# Fitting an antibody to the charged surface of a DUF192 protein

A surface that mixes arginines with exposed aromatic and aliphatic side chains poses two problems at once. A binder must cover the nonpolar patches while leaving each nearby charge either paired or in water. The target here, a DUF192 domain-containing protein from Alphaproteobacteria, offers such a surface, and the binder is an antibody Fv made of VH and VL domains.

Target sequence: MEERDVTVVTDDGEQHRFTVEVASTPEQQRRGMMFRESLAPDRGMIFIYEEERVASFWMRNTYIPLDMIFVRADGTIARIAENTIPLSETPYSSLEPVTIVFEIAGGRAAELGIEEGDRLVL

Starting Fv: VH: EVQLVESGAEVKKPGSSVKVSCKASGGIFSHMTITWVRQAPGQGLEWVGGFIIILGVVNYAQKFQGRVTITADESTSTAYMELTSLTSEDTAVYYCARLRFEDGKLKIPWGQGTLVTVSS VL: DIQLTQSPSSLSASVGDRVTITCQASQDVDADVNWYQQKPGKAPNLLIYDASILQTGVPSRFRGSGSGTDFTFTISSLQPEDIATYYCQQIWNLVLTFGQGTRLEIK

Modelled complex:
């Protein structure tokens, strides 16, 4: 799976860098973080869409808690589903059109002060 | 590399219990997901149960609910499957396996299997 | 409870034949289906995961396809070492379901 660096820039100007896997194929996007045993604090996964859509993600076969960060086309964070529940079949929705879903270890967004309105820079 | 080594073959009487061990080497044991599958002679594969160790989540196949207990001992990196109230229909090879996704690939290492024979 | 039904339950074929085995799930399981090969006296060996992705080191004559409820496993040209029992298997939040198996023999 391809990897790249991304940075979250908070409203107060702090920068938090992550090295992420890029889920680019339909199979990679379907699998996501399924069956992963751990996720390092500076690691994650991004799902990039060519067109805006309301994203809907669940925790089927996902053993680790995640923060699901939904990012608008202009790069601003629209919503964060924090500390998603492992194995939960209840979908987490962006609730509005987004172009990126950015997944990191559950609790990391709160730990770093990452909030709605912050910006993801690729 | 992760290896799973199971306990030796056992002969049991009907009505007794058996506890099969599965020792893992390599990797961080508390992060593992261990599953148990059995196979009676000449029969297909049958899931018994599984354990996501770090979450403390255990699921059992409905057929075994009430007779099976799956546990783990982190100090010895060993998972256990205990089956009670044995009958001759429980005669099978019992496998442990690890469910993991690594380096973009699903890997399922299996133990060597433990033959449990239930006879009077 | 999800049930997986394999067809056929047993199959005889000649070396070089194309072999096809099907697996039908009682409900939509997306593409979370694996295929295993098991030889007598051995633990099962994972051949295919995500319905269609070959495990490392698995010969290209093996192929899987399908999504939803209907899945297919194919050996394009049967080899003598392919004599085994084949299982489909799905995973739903730690719950595993196996098909009943398909025993493959050489004529």
């Amino acid at each position: 799976m391809e990897e790249r660096d991304v940075t979250v820039v908070t409203d107060d100007g702090e920068q938090h860098r992550f090295t992420v896997e890029v889920a680019s194929t339909p199979e990679q996007q379907r699998r996501g973080m399924m069956f992963r045993e751990s996720l390092a604090p500076d690691r994650g996964m991004i799902f990039i869409y060519e067109e805006e859509r309301v994203a809907s993600f669940w925790m089927r076969n996902t053993y680790i808690p995640l923060d699901m960060i939904f990012v608008r086309a202009d790069g601003t964070i629209a919503r964060i589903a924090e500390n998603t529940i492992p194995l939960s079949e209840t979908p987490y929705s962006s609730l509005e059109p987004v172009t990126i879903v950015f997944e990191i270890a559950g609790g990391r967004a709160a730990e770093l002060g990452i909030e709605e309105g912050d910006r993801l820079v690729l | 590399e992760v290896q799973l080594v199971e306990s030796g073959a056992e002969v049991k009487k009907p009505g007794s219990s058996v506890k099969v061990s599965c020792k893992a080497s390599g990797g961080i044991f508390s992060h593992m997901t261990i599953t148990w599958v059995r196979q009676a002679p000449g029969q297909g594969l049958e899931w018994v149960g599984g354990f996501i160790i770090i979450l403390g989540v255990v699921n059992y196949a409905q057929k075994f609910q009430g007779r099976v207990t799956i546990t783990a001992d982190e100090s010895t990196s060993t998972a256990y499957m205990e089956l009670t109230s044995l009958t001759s229909e429980d005669t099978a090879v019992y496998y442990c396996a690890r469910l993991r996704f690594e380096d973009g690939k699903l890997k399922i290492p299996w133990g060597q299997g433990t033959l449990v024979t239930v006879s009077s | 409870d999800i049930q997986l039904t394999q067809s056929p339950s047993s199959l005889s074929a000649s070396v070089g034949d194309r072999v096809t085995i099907t697996c039908q799930a009682s409900q939509d399981v997306d593409a979370d289906v694996n295929w295993y090969q098991q030889k007598p006296g051995k633990a099962p060996n994972l051949l295919i995961y995500d319905a269609s992705i070959l495990q490392t080191g698995v010969p290209s004559r093996f192929r899987g396809s399908g999504s939803g409820t209907d899945f297919t496993f194919t050996i394009s040209s049967l080899q003598p070492e392919d004599i085994a029992t084949y299982y489909c298997q799905q995973i739903w939040n730690l719950v595993l379901t196996f098909g009943q198996g398909t025993r493959l023999e050489i004529k």

All structures and effects described here come from prediction rather than measurement, and real binding may differ. Residues are numbered sequentially along each chain, not by an antibody scheme. Binder residues carry a VH or VL label, and unlabelled residues belong to the target.

In the starting model, VL Asp30, VL Asp50 and VL Asp32 form salt bridges with Arg30, Arg31 and Arg60, respectively, and VH Arg98 pairs with Glu37. VH Phe101 and VL Ile91 meet at Phe35, while CDR-H2 covers Tyr63, Pro86 and Leu87. Each variant is built on the template, meaning the best design so far, and compared with it.

## The arginines and the Asn61 loop

Changing VL Asp30 to Tyr and VL Asp32 to Gly is predicted to impair binding severely. These CDR-L1 carboxylates pair with Arg30 and Arg60 in the template, and VL Asp32 also hydrogen-bonds to Asn61. The variant has no reliable placement on the target, plausibly because neither replacement can balance an arginine's charge.

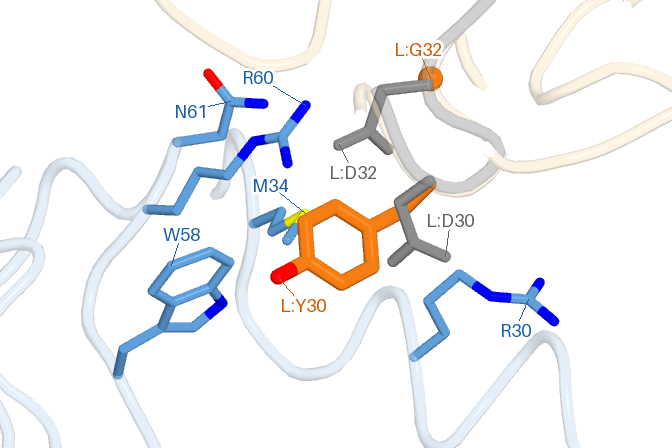
VL Asp30 to Tyr and VL Asp32 to Gly are overlaid on the template pose near Arg30, Arg60 and Asn61, with old side chains gray, new ones orange and target residues blue. The close-ups each come from a single predicted structure, whose polar contacts are dashed; the text goes by what most predictions agree on, which may be fewer bonds.

A variant with VL Ile53 to Tyr and VL Asn93 to Gln is predicted to bind much more weakly. VL Ile53 rests against Glu27, while VL Asn93 in CDR-L3 hydrogen-bonds with Asn61 and the Leu87 backbone. Both replacements are larger and may crowd their neighbours, but the modelled complex is too uncertain to show this.

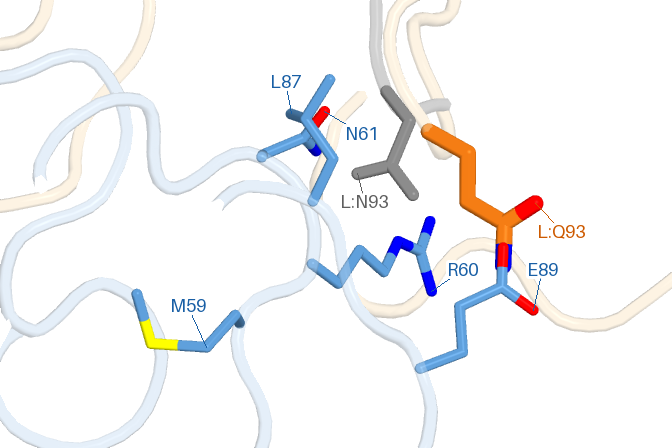
VL Asn93 to Gln is overlaid on the template pose near Arg60, Asn61 and Leu87.

Pairing VH Ile53 to Leu with VL Asp32 to Pro is predicted to make binding far worse. VH Ile53 has no consistent target contact, so suspicion falls on the proline, which removes the partner of Arg60 and Asn61 and constrains the loop backbone. No dependable pose emerges, and the two effects cannot be separated.

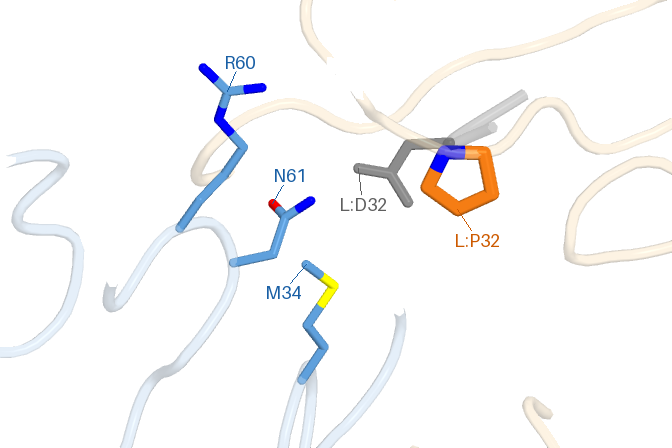
VL Asp32 to Pro is shown with Met34, Arg60 and Asn61.

With VH Phe101 to Tyr and VL Asp50 to Arg, the Fv is predicted to bind worse. The template's CDR-H3 phenyl ring lies against Arg31, Phe35 and Arg36, and VL Asp50 in CDR-L2 pairs with Arg31. The new pose is uncertain, but repulsion between two arginines is a likely cost, and the added hydroxyl may also lack a partner.

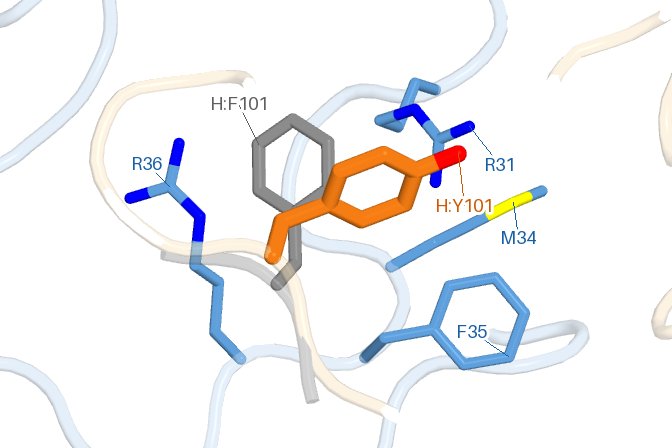
VH Phe101 to Tyr is overlaid on the template pose beside Arg31, Phe35 and Arg36.

Together, VL Ala31 to Ile and VL Ile91 to Trp are predicted to weaken binding greatly. VL Ala31 sits against Arg30, and VL Ile91 touches Phe35 while its backbone hydrogen-bonds to Asn61. Extra bulk at such close contacts could push the proteins apart, although the model cannot settle on an arrangement.

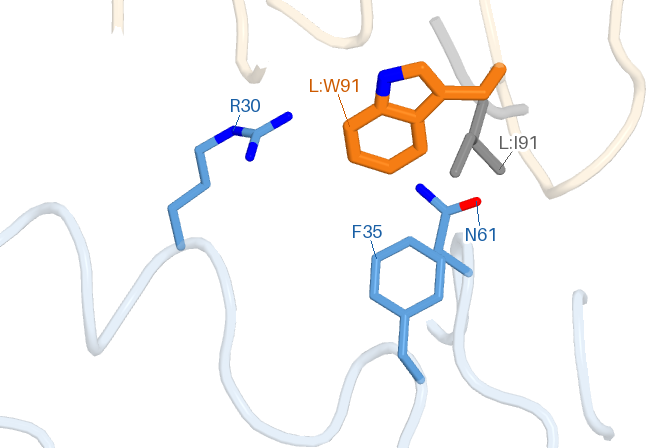
VL Ile91 to Trp is shown with Arg30, Phe35 and Asn61.

Combining VH Asp103 to Gly with VL Asp32 to Glu is predicted to improve binding. The longer VL side chain keeps its charge but gives up Arg60 and Asn61 for a salt bridge with Arg30. VH position 103 makes no consistent contact before or after, and VH Leu55 loses touch with Tyr63. The gain could reflect the new pairing, a more flexible CDR-H3, or both. This variant becomes the template.

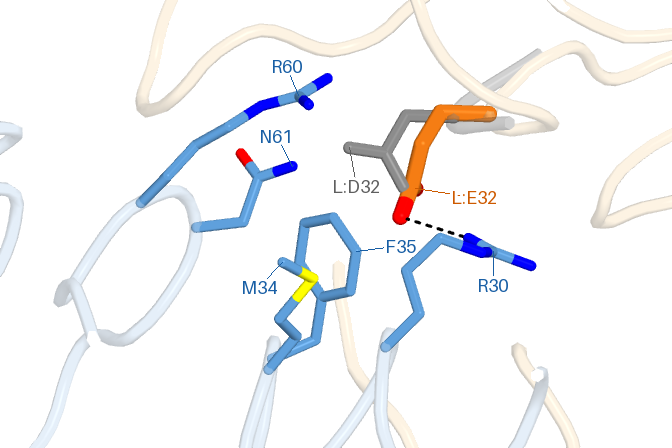
VL Asp32 to Glu is shown among Arg30, Arg60 and Asn61.

## Around Arg60, Pro86 and Leu87

The variant carrying VH Leu55 to Phe and VL Asp50 to Thr is predicted to bind far worse. In the template, VH Leu55 lies against Pro86 and VL Asp50 pairs with Arg31. No trustworthy pose remains. The ring may be too bulky, and threonine, like the earlier arginine, cannot supply a negative charge for Arg31.

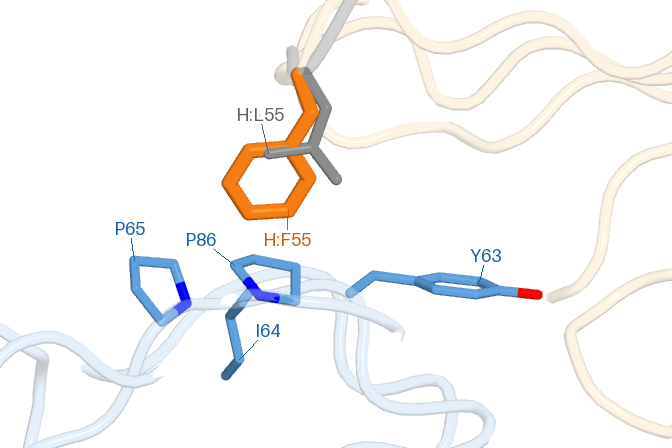
VH Leu55 to Phe is overlaid on the template pose near Tyr63 and Pro86.

On its own, VL Val29 to Thr is predicted to impair binding sharply. The valine only grazes Arg60, and the threonine makes no lasting contact. Elsewhere, VL Trp92 leaves Trp58, and a backbone hydrogen bond between VH Phe101 and Phe35 disappears. The two side chains have similar shapes, so the valine's nonpolar character may be what supports CDR-L1 and its neighbouring loops.

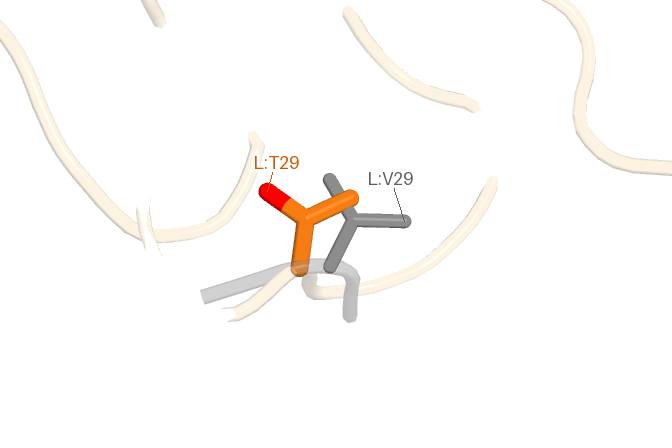
VL Val29 to Thr is shown with no target residue close enough to draw.

The change of VL Asn93 to Ser yields a variant that is predicted to bind more tightly. The asparagine's hydrogen bonds with Asn61, Tyr63 and Leu87 go, and the serine merely brushes Arg60. Packing shifts in response: VH Leu55 gains Tyr63 and Leu87, and VH Leu99 gains Phe35, while VH Thr33 leaves Tyr63, VH Ile52 leaves Leu87 and VH Phe101 leaves Arg36.

A smaller residue may let the Fv settle more favourably, which would also fit the poor prediction for the variant containing glutamine. Hydrogen bonds need not be a net gain, since their donors and acceptors must first give up water. The serine is kept in the template.

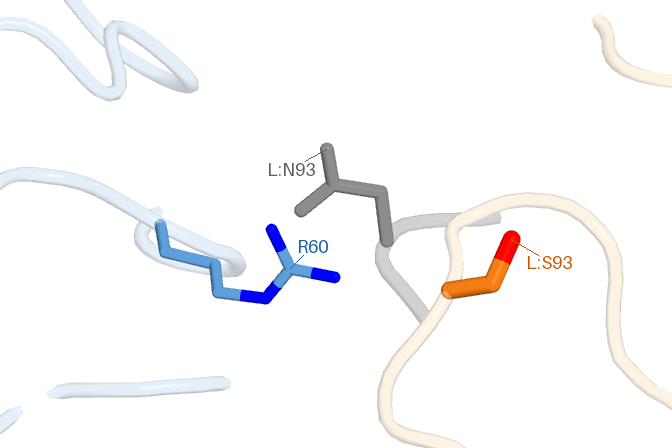
VL Asn93 to Ser is shown near Arg60, with the previous binder overlaid on the new pose.

## The VH loops facing Arg36 and Glu37

Introducing VH Gly103 to Val and VL Leu94 to Ile is predicted to make binding much weaker. The glycine lies at the edge of contact with Met1, Glu21 and Arg36, and VL Leu94 leans on Leu87. Both new residues branch close to the backbone, which could restrict the CDR-H3 turn or spoil the fit at Leu87. The pose is too uncertain to tell.

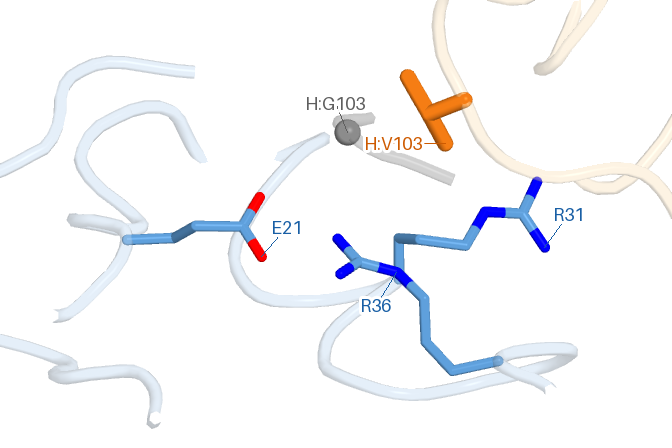
VH Gly103 to Val is overlaid on the template pose near Glu21, Arg31 and Arg36.

With VH His31 to Ala and VH Gly104 to Asp, the Fv is predicted to bind better. Both original residues only skim the target. The alanine in CDR-H1 now nestles against Glu37, while the aspartate contacts Met1 and hydrogen-bonds to Gln28. The backbone of VH Gly103 also gains a hydrogen bond to Arg36. A carboxylate plausibly suits this arginine-rich neighbourhood, though neither change is tested alone. Both enter the template.

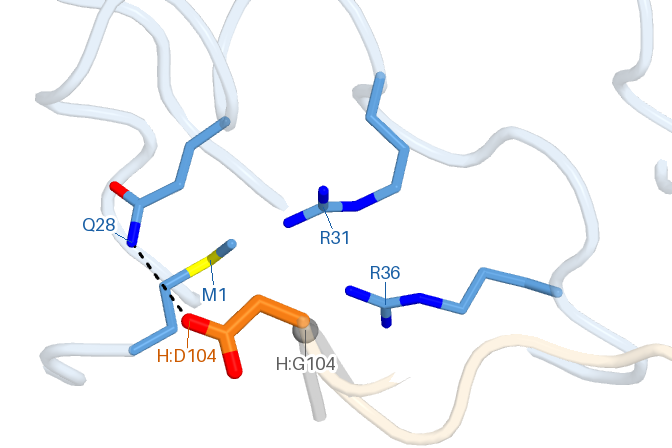
VH Gly104 to Asp is shown with Met1, Gln28, Arg31 and Arg36.

Changing VH Phe29 to Ser is predicted to impair binding. Neither residue makes steady contact with the target. VH Arg100 nevertheless loses Glu37 and VH Phe101 loses its backbone bond to Phe35, although the VH Asp104 backbone gains one to Arg31. The ring probably supports the VH loops from within.

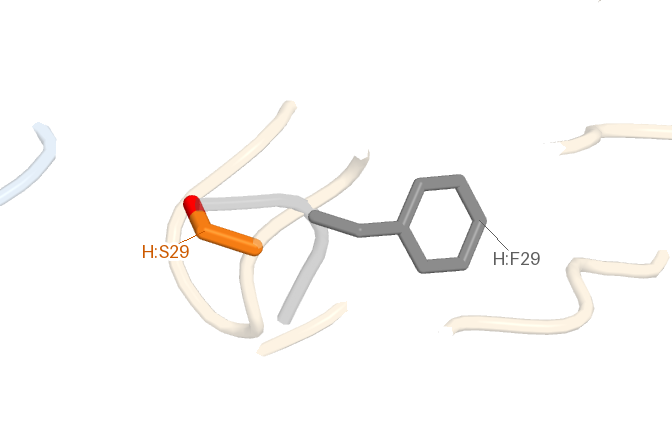
VH Phe29 to Ser is shown with no target residue within drawing range.

VH Arg100 to Thr is predicted to leave binding about the same, so the template keeps its arginine. That residue lies against Glu37 without forming a salt bridge, and threonine preserves the contact while adding a hydrogen bond. VL Ile53 regains Glu27, but the backbone bond between VH Phe101 and Phe35 is lost. These effects may cancel, and losing that bond is evidently not always costly.

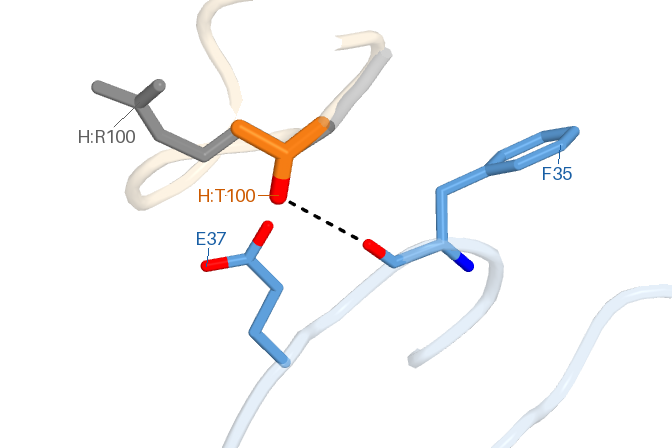
VH Arg100 to Thr is shown beside Phe35 and Glu37.

When VH Phe29 to Ser accompanies VH Arg100 to Thr, the variant is predicted to bind more weakly. The threonine still touches Glu37, but here it is the VH Thr33 backbone that hydrogen-bonds to that residue. Phe35 loses both its contact with VH Leu99 and its backbone bond with VH Phe101. Since the threonine alone is neutral, the missing ring is the likely cause.

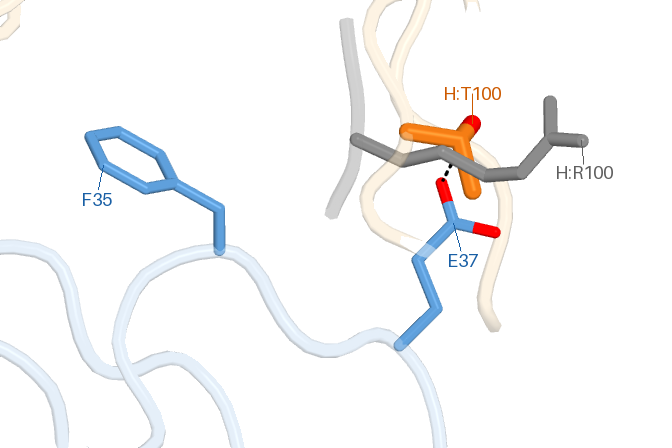
VH Arg100 to Thr is shown with Phe35 and Glu37 in the variant that also carries VH Phe29 to Ser.

Joining VH Phe29 to Ser with VL Leu96 to Thr is predicted to impair binding greatly. Neither position holds a target contact before or after, and the backbone bond to Phe35 again disappears. The contacts do not explain why this is worse than the serine alone, but VL Leu96 may help pack VL against VH.

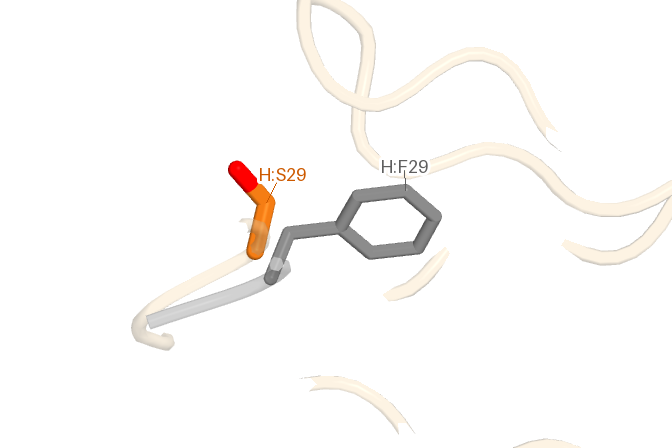
VH Phe29 to Ser is shown in the variant that also carries VL Leu96 to Thr, with no target residue near enough to draw.

## The whole interface

The best design carries VH His31 to Ala, VH Asp103 to Gly, VH Gly104 to Asp, VL Asp32 to Glu and VL Asn93 to Ser. It is predicted to bind far more tightly than the starting Fv, and its interface is modelled with confidence.

Final Fv: VH: EVQLVESGAEVKKPGSSVKVSCKASGGIFSAMTITWVRQAPGQGLEWVGGFIIILGVVNYAQKFQGRVTITADESTSTAYMELTSLTSEDTAVYYCARLRFEGDKLKIPWGQGTLVTVSS VL: DIQLTQSPSSLSASVGDRVTITCQASQDVDAEVNWYQQKPGKAPNLLIYDASILQTGVPSRFRGSGSGTDFTFTISSLQPEDIATYYCQQIWSLVLTFGQGTRLEIK

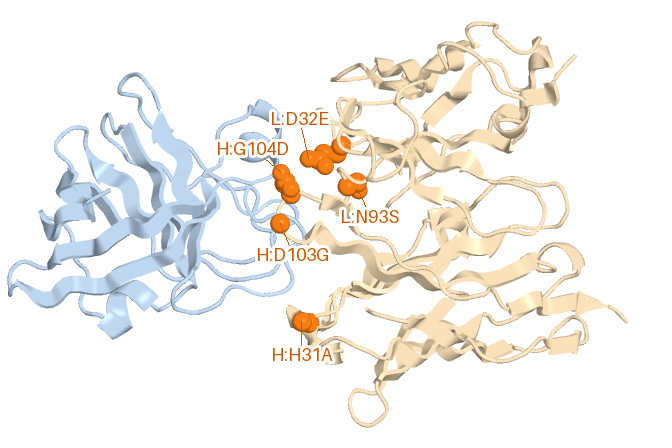
The final complex is shown with the target pale blue, the binder pale orange and the side chains that differ from the start as orange spheres.

The predictions favour nonpolar cover for the target's exposed hydrophobic residues. VH Leu99, VH Phe101 and VL Ile91 surround Phe35. VH Ile52, VH Leu55, VH Val57 and VL Leu94 share the patch formed by Tyr63, Pro86 and Leu87, and VL Trp92 lies against Trp58 and Arg60.

Around these patches, the models favour matched polar groups: VL Asp50 for Arg31, VH Arg98 for Glu37 and VH Asp104 for Gln28. Acids at VL positions 30 and 32 also appear suitable, although neither holds a steady salt bridge in the final model. Small residues are favoured at VL position 93 and, with less direct evidence, at VH positions 31 and 103. VH position 100 accepts arginine or threonine.

The predictions argue against removing the VL acids or adding bulk at close contacts, though that evidence comes from paired changes. They also argue against polar replacements for VL Val29, VH Phe29 and probably VL Leu96, which seem to support the binding surface while scarcely touching the target.